Tuning a nanobody against a DksA C4-type protein

The target was a DksA C4-type domain-containing protein from Bacillaceae, possibly one domain of a larger chain. Its binding site spanned several helices, neighbouring loops and the C-terminal tail.

Target sequence: MTDQNDKLFCLLQSLKDELSAYETNNEMIQTLIKEELSDIDCALSKWEDGYFGTCEQTGETLPESWLYTIPTLKSTDEWFDLRNYVKVSIPFN

Starting nanobody sequence: QVQLVESGGGMVQPGGSLRLSCAASGFTFDLYAMSWVRRAPGKGPEWVSSISGDGDGTLYADSVKGRFTISRDNAKNTLYLQMNSLKPEDTALYYCAKGGIDRRGLFIDWGQGTQVTVSS

Predicted complex (target, then binder):
Amino acid sequence: MTDQNDKLFCLLQSLKDELSAYETNNEMIQTLIKEELSDIDCALSKWEDGYFGTCEQTGETLPESWLYTIPTLKSTDEWFDLRNYVKVSIPFN
Amino acid sequence: QVQLVESGGGMVQPGGSLRLSCAASGFTFDLYAMSWVRRAPGKGPEWVSSISGDGDGTLYADSVKGRFTISRDNAKNTLYLQMNSLKPEDTALYYCAKGGIDRRGLFIDWGQGTQVTVSS
């Protein structure tokens, strides 16, 4: 549905704005934010080029519900590997 | 200003159930994925579950899969975690966090947490 695609674009823009404005003295968090912003810019570029939501490995369309969970998702393999990410990075103020 | 307020924690025996709630305000709730993260005594934070903005996509850590159910009510701006078959290793401070899990595990906005204690 095109309406849900519009929401995903809004989500990506909102995430970019929030992370771009976030300030921290923690260098590890700064690095993680920079990497996340790079992935957001990649997803926005895919939107402009007509590739948004396409698995980078197979070219097949990724499920919308997965993209709503992780709008920067690049592949089916990444989705199933996320269960291995038990460690969380929480910024200090 | 993002505010996330967790509730519903408590003490329960092994095998018991609890339902956690998170009241959200200060952002467009149904646009964002949401997550539960927990911190056990003496351990770092551990991701538990995430749910997409529309509620249709869910993802669980292997340690809770089949026992915990994440859900949301977008009309009430509330996130839920139904925890069944609780084990002592589930004892932790449970946080509501804005956003979904990715390979970086970065959460900027999260609440103060609600304590869950599972003991005999």

All structures and binding outcomes here were computed from models, not measured. Numbering runs sequentially along each chain, without an antibody scheme. Each mutant was made from the best design so far, called the reference, and compared with it.

At the start, the binder's first variable loop, CDR1, lay against the target helix carrying Leu11 and Glu18, while CDR2 met target Tyr68 and Thr69. CDR3 reached hydrophobic and acidic residues around target Leu32 and Glu36, and joined the framework in holding the tail.

The first mutant changed glycine 100 to asparagine and isoleucine 101 to phenylalanine in CDR3. In a word, the prediction was worse. Both positions had only grazed the target. Now Asn100 packed on target Leu15 and Pro71, and Phe101 on target Ile70, but binder Gly105 and Phe107 lost their backbone hydrogen bonds to target Ser89. The added bulk may have pulled CDR3 off the tail. The starting design remained the reference.

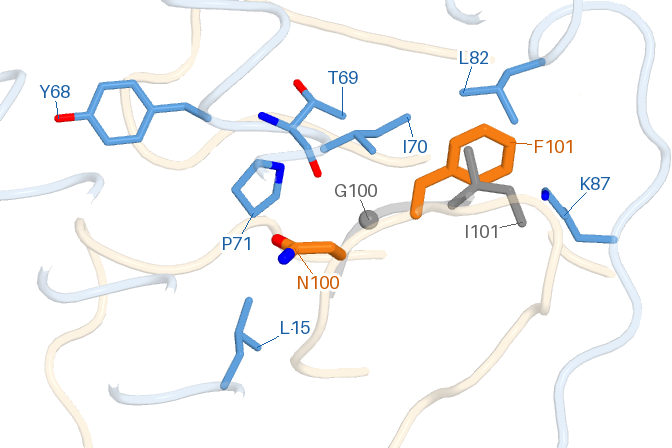
Glycine 100 to asparagine and isoleucine 101 to phenylalanine near target Leu15, Ile70 and Pro71, with old side chains gray, new ones orange and target residues blue. The close-ups each come from a single predicted structure, whose polar contacts are dashed; the text follows the consensus of the predictions, so the two can differ.

The second mutant paired serine 52 to glycine in CDR2 with glycine 100 to asparagine. It probably bound better, according to the model. Ser52 had rested on target Tyr68 and Thr69; without its side chain, the binder backbone at both Gly52 and Gly57 hydrogen-bonded to that threonine. Asn100 made only glancing contact, so a closer approach by CDR2 seemed the likelier explanation, although neither mutation was tested alone. Both entered the reference.

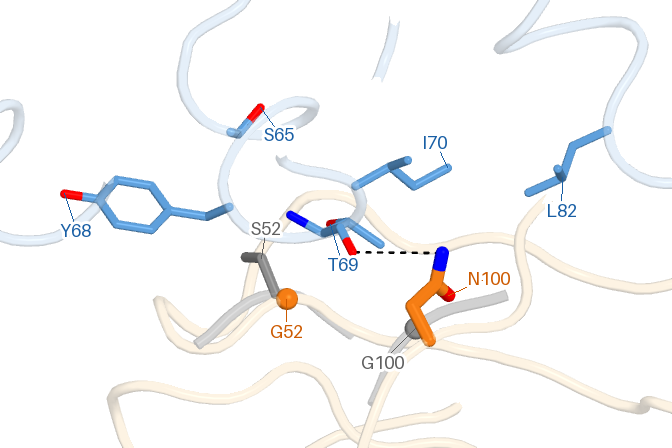
Serine 52 to glycine and glycine 100 to asparagine, with target Tyr68, Thr69 and Ile70.

Next came lysine 98 to tyrosine and phenylalanine 107 to valine in CDR3. The predicted interaction lost a great deal of strength. Lys98 had formed a salt bridge with target Glu18, whereas the uncharged tyrosine merely brushed target Tyr22. Val107 gained packing on target Val88, but CDR1 slipped off target Leu11. Losing the charge pair plausibly contributed, and neither mutation was kept.

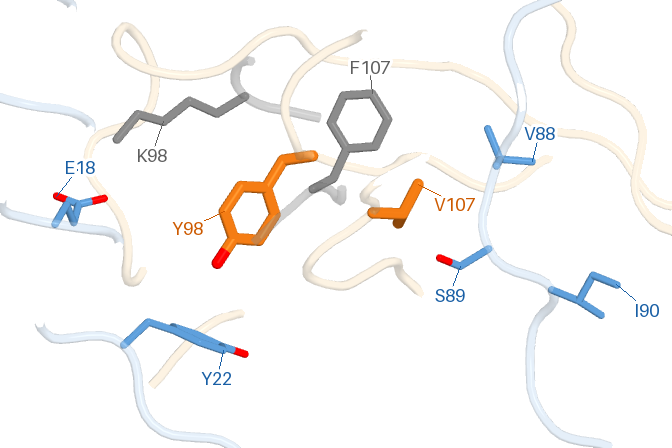
Lysine 98 to tyrosine and phenylalanine 107 to valine, with target Glu18, Tyr22 and Val88.

The fourth mutant combined glycine 52 to serine, glycine 57 to serine and phenylalanine 107 to leucine. Put briefly, the prediction was far worse. The serines packed on target Ser65, Tyr68 and Thr69, but both backbone hydrogen bonds to that threonine disappeared. Leu107, like the phenylalanine, made little contact. Side-chain packing seemed a poor substitute for a close backbone fit, and the reference stood.

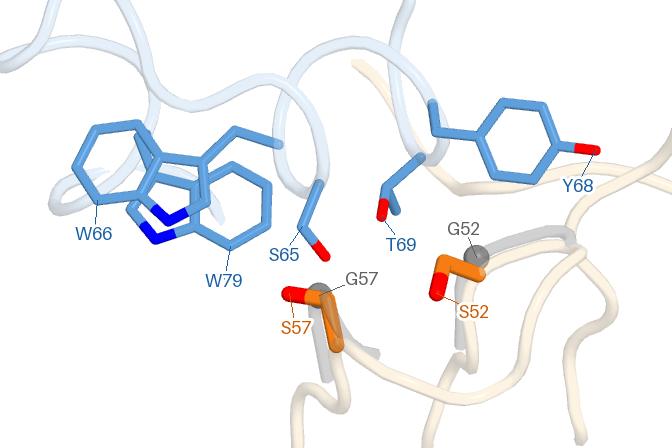
Glycine 52 to serine and glycine 57 to serine, with target Ser65, Tyr68 and Thr69.

Isoleucine 51 to serine and leucine 59 to phenylalanine followed, both in CDR2. This mutant was expected to bind far worse. The ring extended the leucine's contact with target Trp79 to target Thr69 and Arg83, while position 51 lost its faint contact. Binder Gly52 and Gly57 again lost their hydrogen bonds, perhaps because the ring crowded the loop or the isoleucine had supported it. The pair was dropped.

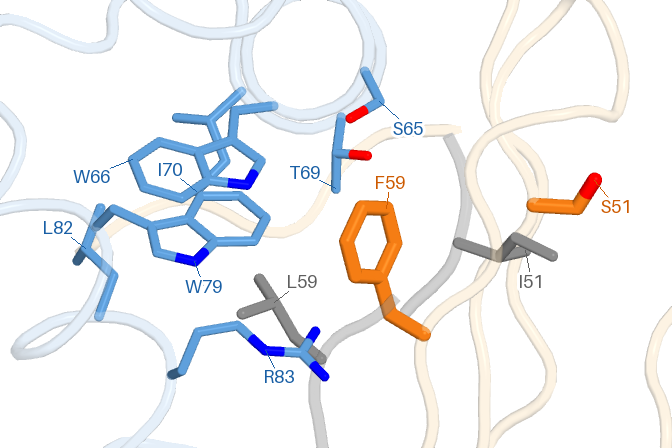
Isoleucine 51 to serine and leucine 59 to phenylalanine, with target Thr69, Trp79 and Arg83.

The sixth mutant changed glycine 57 to histidine and leucine 59 to arginine. Its modelled interaction lost strength against the reference. His57 hydrogen-bonded to target Ser65 instead of Thr69, and Arg59 traded packing on target Trp79 for a bond to the backbone of target Leu82. Polar groups must shed water to bind, so the new bonds may not have repaid the losses. Neither mutation was retained.

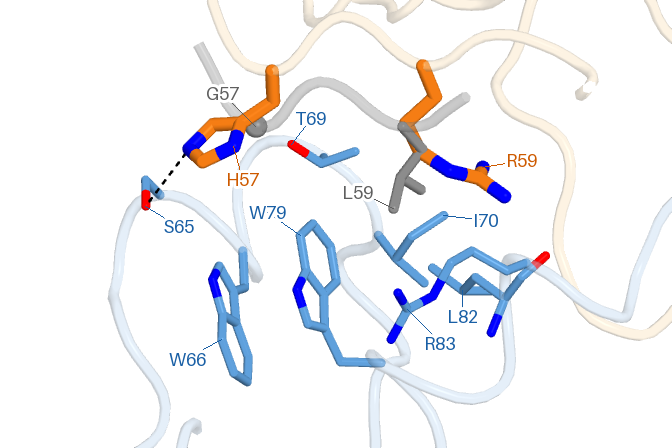
Glycine 57 to histidine and leucine 59 to arginine, with target Ser65, Trp79 and Leu82.

The seventh mutant took asparagine 100 to glycine and isoleucine 108 to leucine in CDR3. The computed verdict, in a word, was better. Position 100 hardly touched the target either way, and Leu108 kept the isoleucine's packing on target Tyr22 while losing target Leu19. These contacts did not explain the gain. The mutant became the reference, differing from the start only by Gly52 and Leu108.

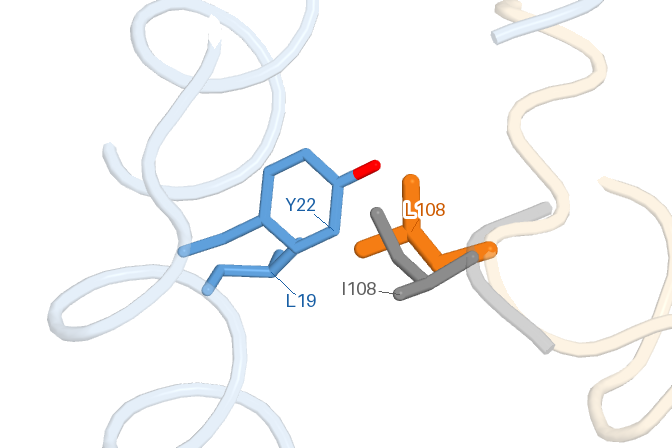
Isoleucine 108 to leucine, with target Leu19 and Tyr22.

Tyrosine 32 to histidine in CDR1 then accompanied aspartate 56 to threonine in CDR2. The mutant probably bound about equally, by the model's estimate. The smaller ring kept target Leu11 and Ser14 but released Leu15 and Glu18, and Thr56 loosened the contact with target Ser65. Gains along the tail, including a backbone bond from binder Gly105 to target Ser89, may have compensated. The reference was unchanged.

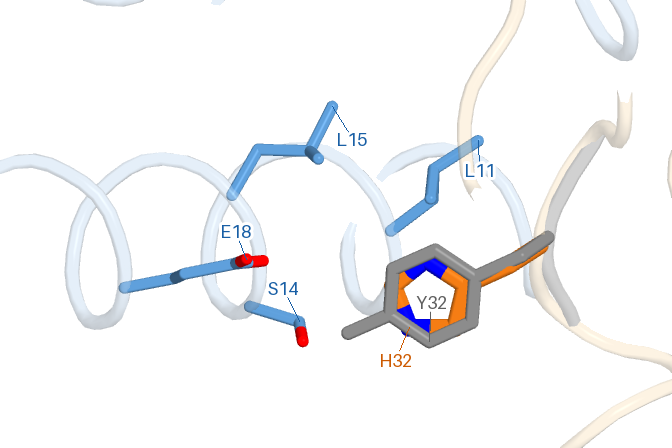
Tyrosine 32 to histidine, with target Leu11, Ser14, Leu15 and Glu18.

The ninth mutant carried leucine 31 to tyrosine in CDR1 and glycine 53 to tyrosine in CDR2. The predicted interaction weakened sharply. Leu31 had covered target Lys7, Cys10 and Leu11, but its replacement reached only the lysine. Tyr53 added packing and a hydrogen bond to target Gln4, while binder Tyr32 lost packing on target Leu15 and Glu18. The new rings may have displaced CDR1, and both were discarded.

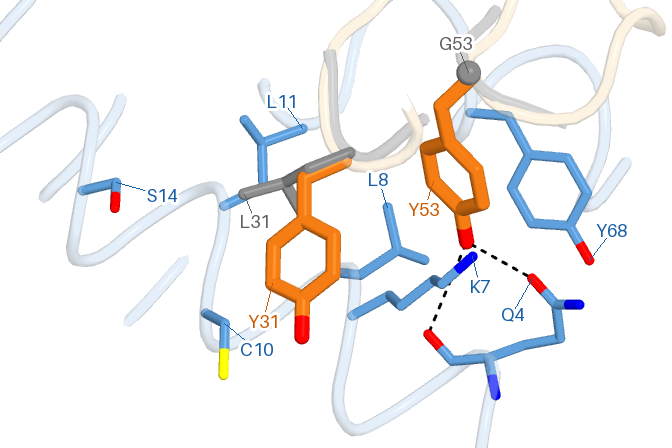
Leucine 31 to tyrosine and glycine 53 to tyrosine, with target Gln4, Lys7, Leu11 and Tyr68.

The tenth mutant combined alanine 33 to glutamine, isoleucine 51 to threonine and leucine 106 to tryptophan, one in each CDR. In short, predicted binding was far worse. Gln33 bonded to the backbone of target Thr69, and Trp106 reached beyond the leucine's partners to target Leu19 and Ile90. However, Thr51 made no lasting contact and binder Gly52 lost its hydrogen bond. Crowding was plausible, though no single mutation could be blamed. None was kept.

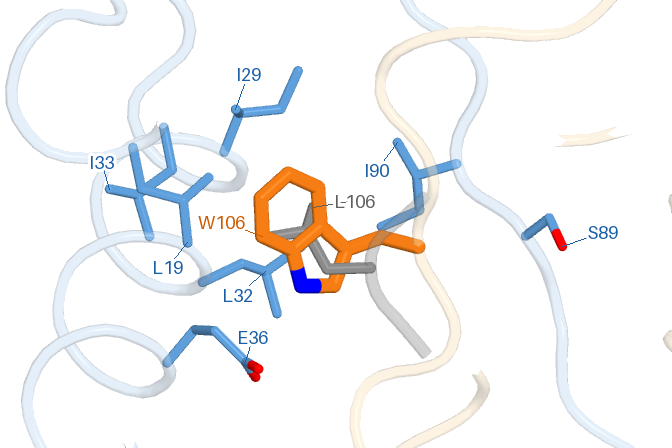
Leucine 106 to tryptophan, with target Leu19, Leu32, Ile33 and Ile90.

Leucine 59 to methionine, arginine 104 to leucine and leucine 108 to tryptophan came next. The model suggested that this mutant bound far worse. Met59 still lay against target Trp79, but Leu104 could not replace the arginine's salt bridges to target Glu36 and Asp39, and Trp108 left target Tyr22. Removing a positive charge from this acidic patch was a likely cost. The reference stayed.

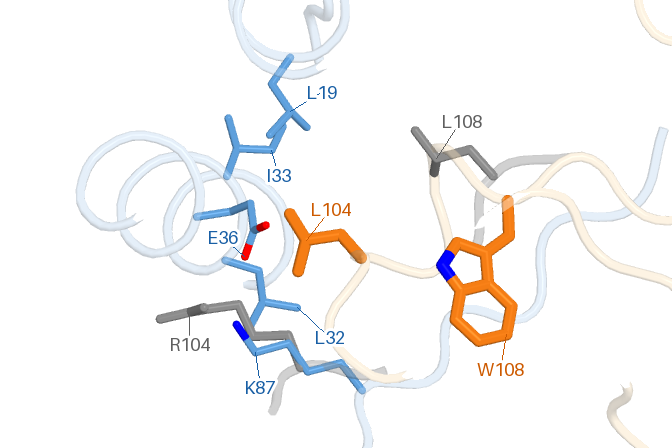
Arginine 104 to leucine and leucine 108 to tryptophan near target Leu19, Leu32 and Glu36, with the old binder laid onto the new pose.

The twelfth mutant changed aspartate 102 to leucine and leucine 108 to isoleucine in CDR3. Its computed interaction lost strength. Leu102 removed a negative charge near target Glu36 and packed on target Ile70, while position 108 shifted from target Tyr22 to Glu18. The first change looked chemically favourable, so the loss may have reflected a preference for leucine at 108. The pair was set aside.

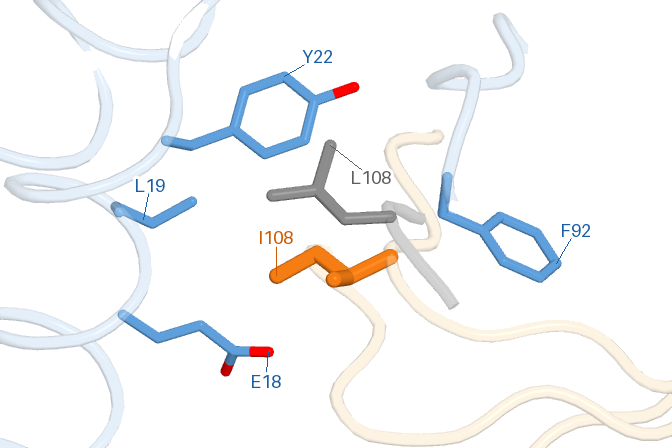
Leucine 108 to isoleucine, with target Glu18, Leu19 and Tyr22.

Glycine 100 to asparagine and isoleucine 101 to phenylalanine were then tried alongside Gly52 and Leu108. In a word, the prediction was neutral. Unlike glycine, Asn100 packed on target Leu11, Leu15 and Pro71 and bonded to the backbone of target Tyr68 and Thr69. Position 101 moved from target Val86 to Leu15, Leu19 and Glu36, while binder Tyr32 lost packing on target Glu18. The reference stood, but the contrast with the first mutant showed that the surrounding sequence mattered.

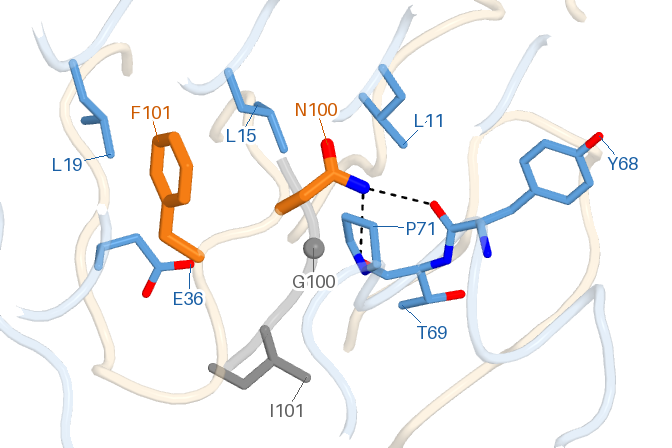
Glycine 100 to asparagine and isoleucine 101 to phenylalanine, with target Leu15, Leu19, Tyr68 and Thr69.

The fourteenth mutant paired tyrosine 32 to histidine with leucine 59 to tyrosine. It was predicted to bind far worse. His32 behaved as in the neutral eighth mutant, which cast suspicion on Tyr59. That ring added contacts with target Ser65, Thr69 and Arg83, but binder Ala33 and Gly52 lost their hold on the threonine. As with phenylalanine, a ring at 59 appeared to disturb its neighbours. Both mutations were dropped.

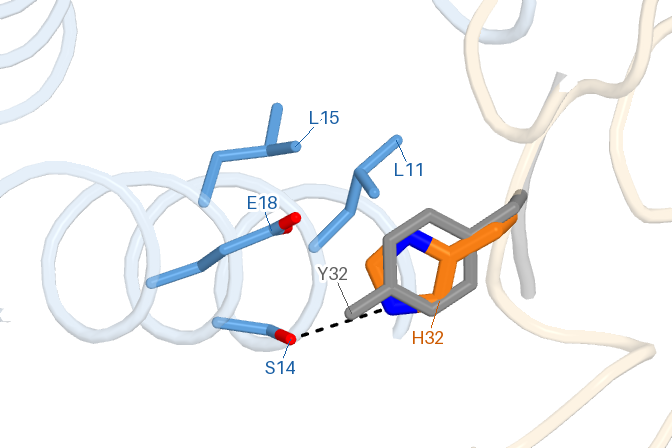
Tyrosine 32 to histidine beside target Leu11, Ser14, Leu15 and Glu18.

The fifteenth mutant changed alanine 33 to aspartate in CDR1 and serine 50 to alanine in CDR2. The predicted interaction lost much of its strength. Both original residues had lain by target Thr69, but the mutant could not be placed reliably, leaving its contacts unknown. Burying a charge in an alanine-sized space was one possible cause. The reference was retained.

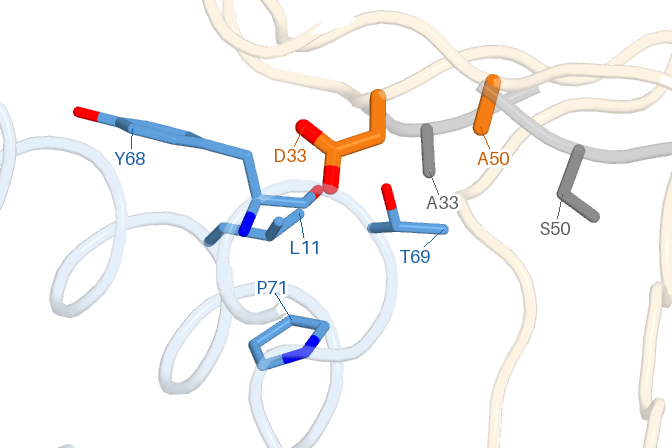
Alanine 33 to aspartate and serine 50 to alanine, with target Leu11, Tyr68 and Thr69.

The sixteenth mutant joined glycine 100 to asparagine, isoleucine 101 to phenylalanine and aspartate 102 to leucine. Summed up in a word, the prediction was better. Asn100 and Phe101 repeated their contacts from the neutral thirteenth mutant, so Leu102 made the difference in this setting. It packed on target Ile70 and presumably relieved repulsion from target Glu36. Binder Arg103 also gained a bond to the backbone of target Thr72, although binder Tyr32 released target Glu18. All three mutations entered the reference.

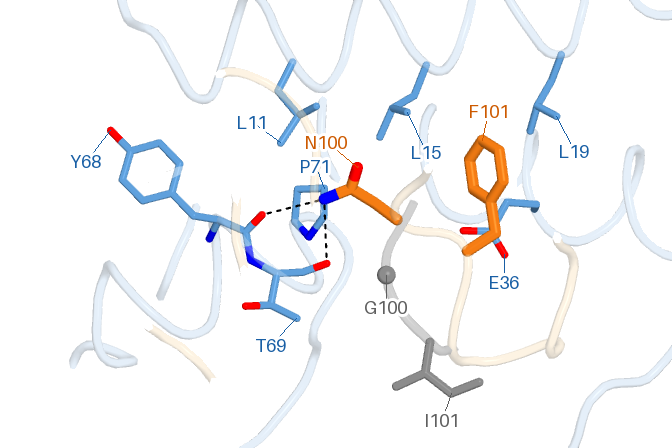
Glycine 100 to asparagine and isoleucine 101 to phenylalanine near target Leu15, Glu36 and Thr69, with the old binder laid onto the new pose.

The seventeenth mutant carried tyrosine 32 to glutamine, alanine 33 to tryptophan and leucine 108 to alanine. It probably bound far worse, judging by the model, and no dependable arrangement of the complex emerged. Tyr32 had packed on target Leu11, Ser14 and Leu15, and Leu108 on target Tyr22. Removing those side chains while adding bulk near target Thr69 may have spoiled the fit. None was carried forward.

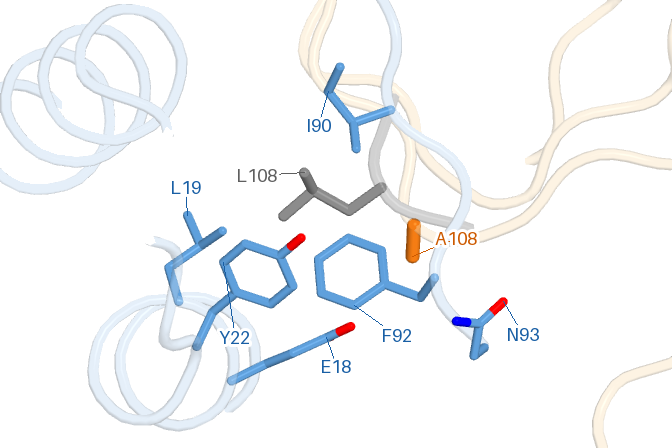
Leucine 108 to alanine, with target Glu18, Leu19 and Tyr22.

The best design overall was the sixteenth mutant, with a confidently modelled interface and far better predicted binding than the start. It carried serine 52 to glycine, glycine 100 to asparagine, isoleucine 101 to phenylalanine, aspartate 102 to leucine and isoleucine 108 to leucine.

Final sequence: QVQLVESGGGMVQPGGSLRLSCAASGFTFDLYAMSWVRRAPGKGPEWVSSIGGDGDGTLYADSVKGRFTISRDNAKNTLYLQMNSLKPEDTALYYCAKGNFLRRGLFLDWGQGTQVTVSS

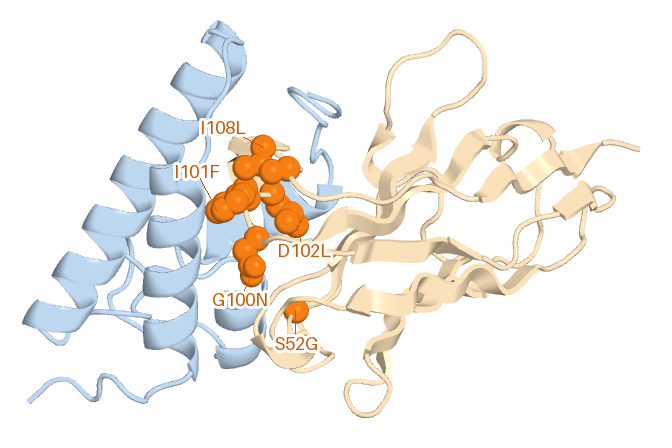
The whole final complex, with the target pale blue, the binder pale orange and side chains that differ from the start as orange spheres.

For this target, the predictions favoured a close fit around its Thr69, with binder glycines at 52 and 57, a small alanine at 33, and leucine at 59 against target Trp79. They favoured positive charges at binder 98, 103 and 104, facing the target's acidic residues. Binder Leu31 and Tyr32 covered the first helix, Leu106 met target Leu32 and Ile33, and Leu108 met target Tyr22, while the framework and CDR3 backbone held the tail. Hydrogen-bonding Asn100 and hydrophobic Phe101 and Leu102 in the binder were favoured as a set.

Mutants with rings at binder 53 or 59, bulk or charge at 33, or no positive charge at 98 or 104 were strongly disfavoured, though each carried other mutations too. Added contacts seldom improved predicted binding when they came at the expense of the backbone bonds to target Thr69 or the salt bridges to its acidic helices.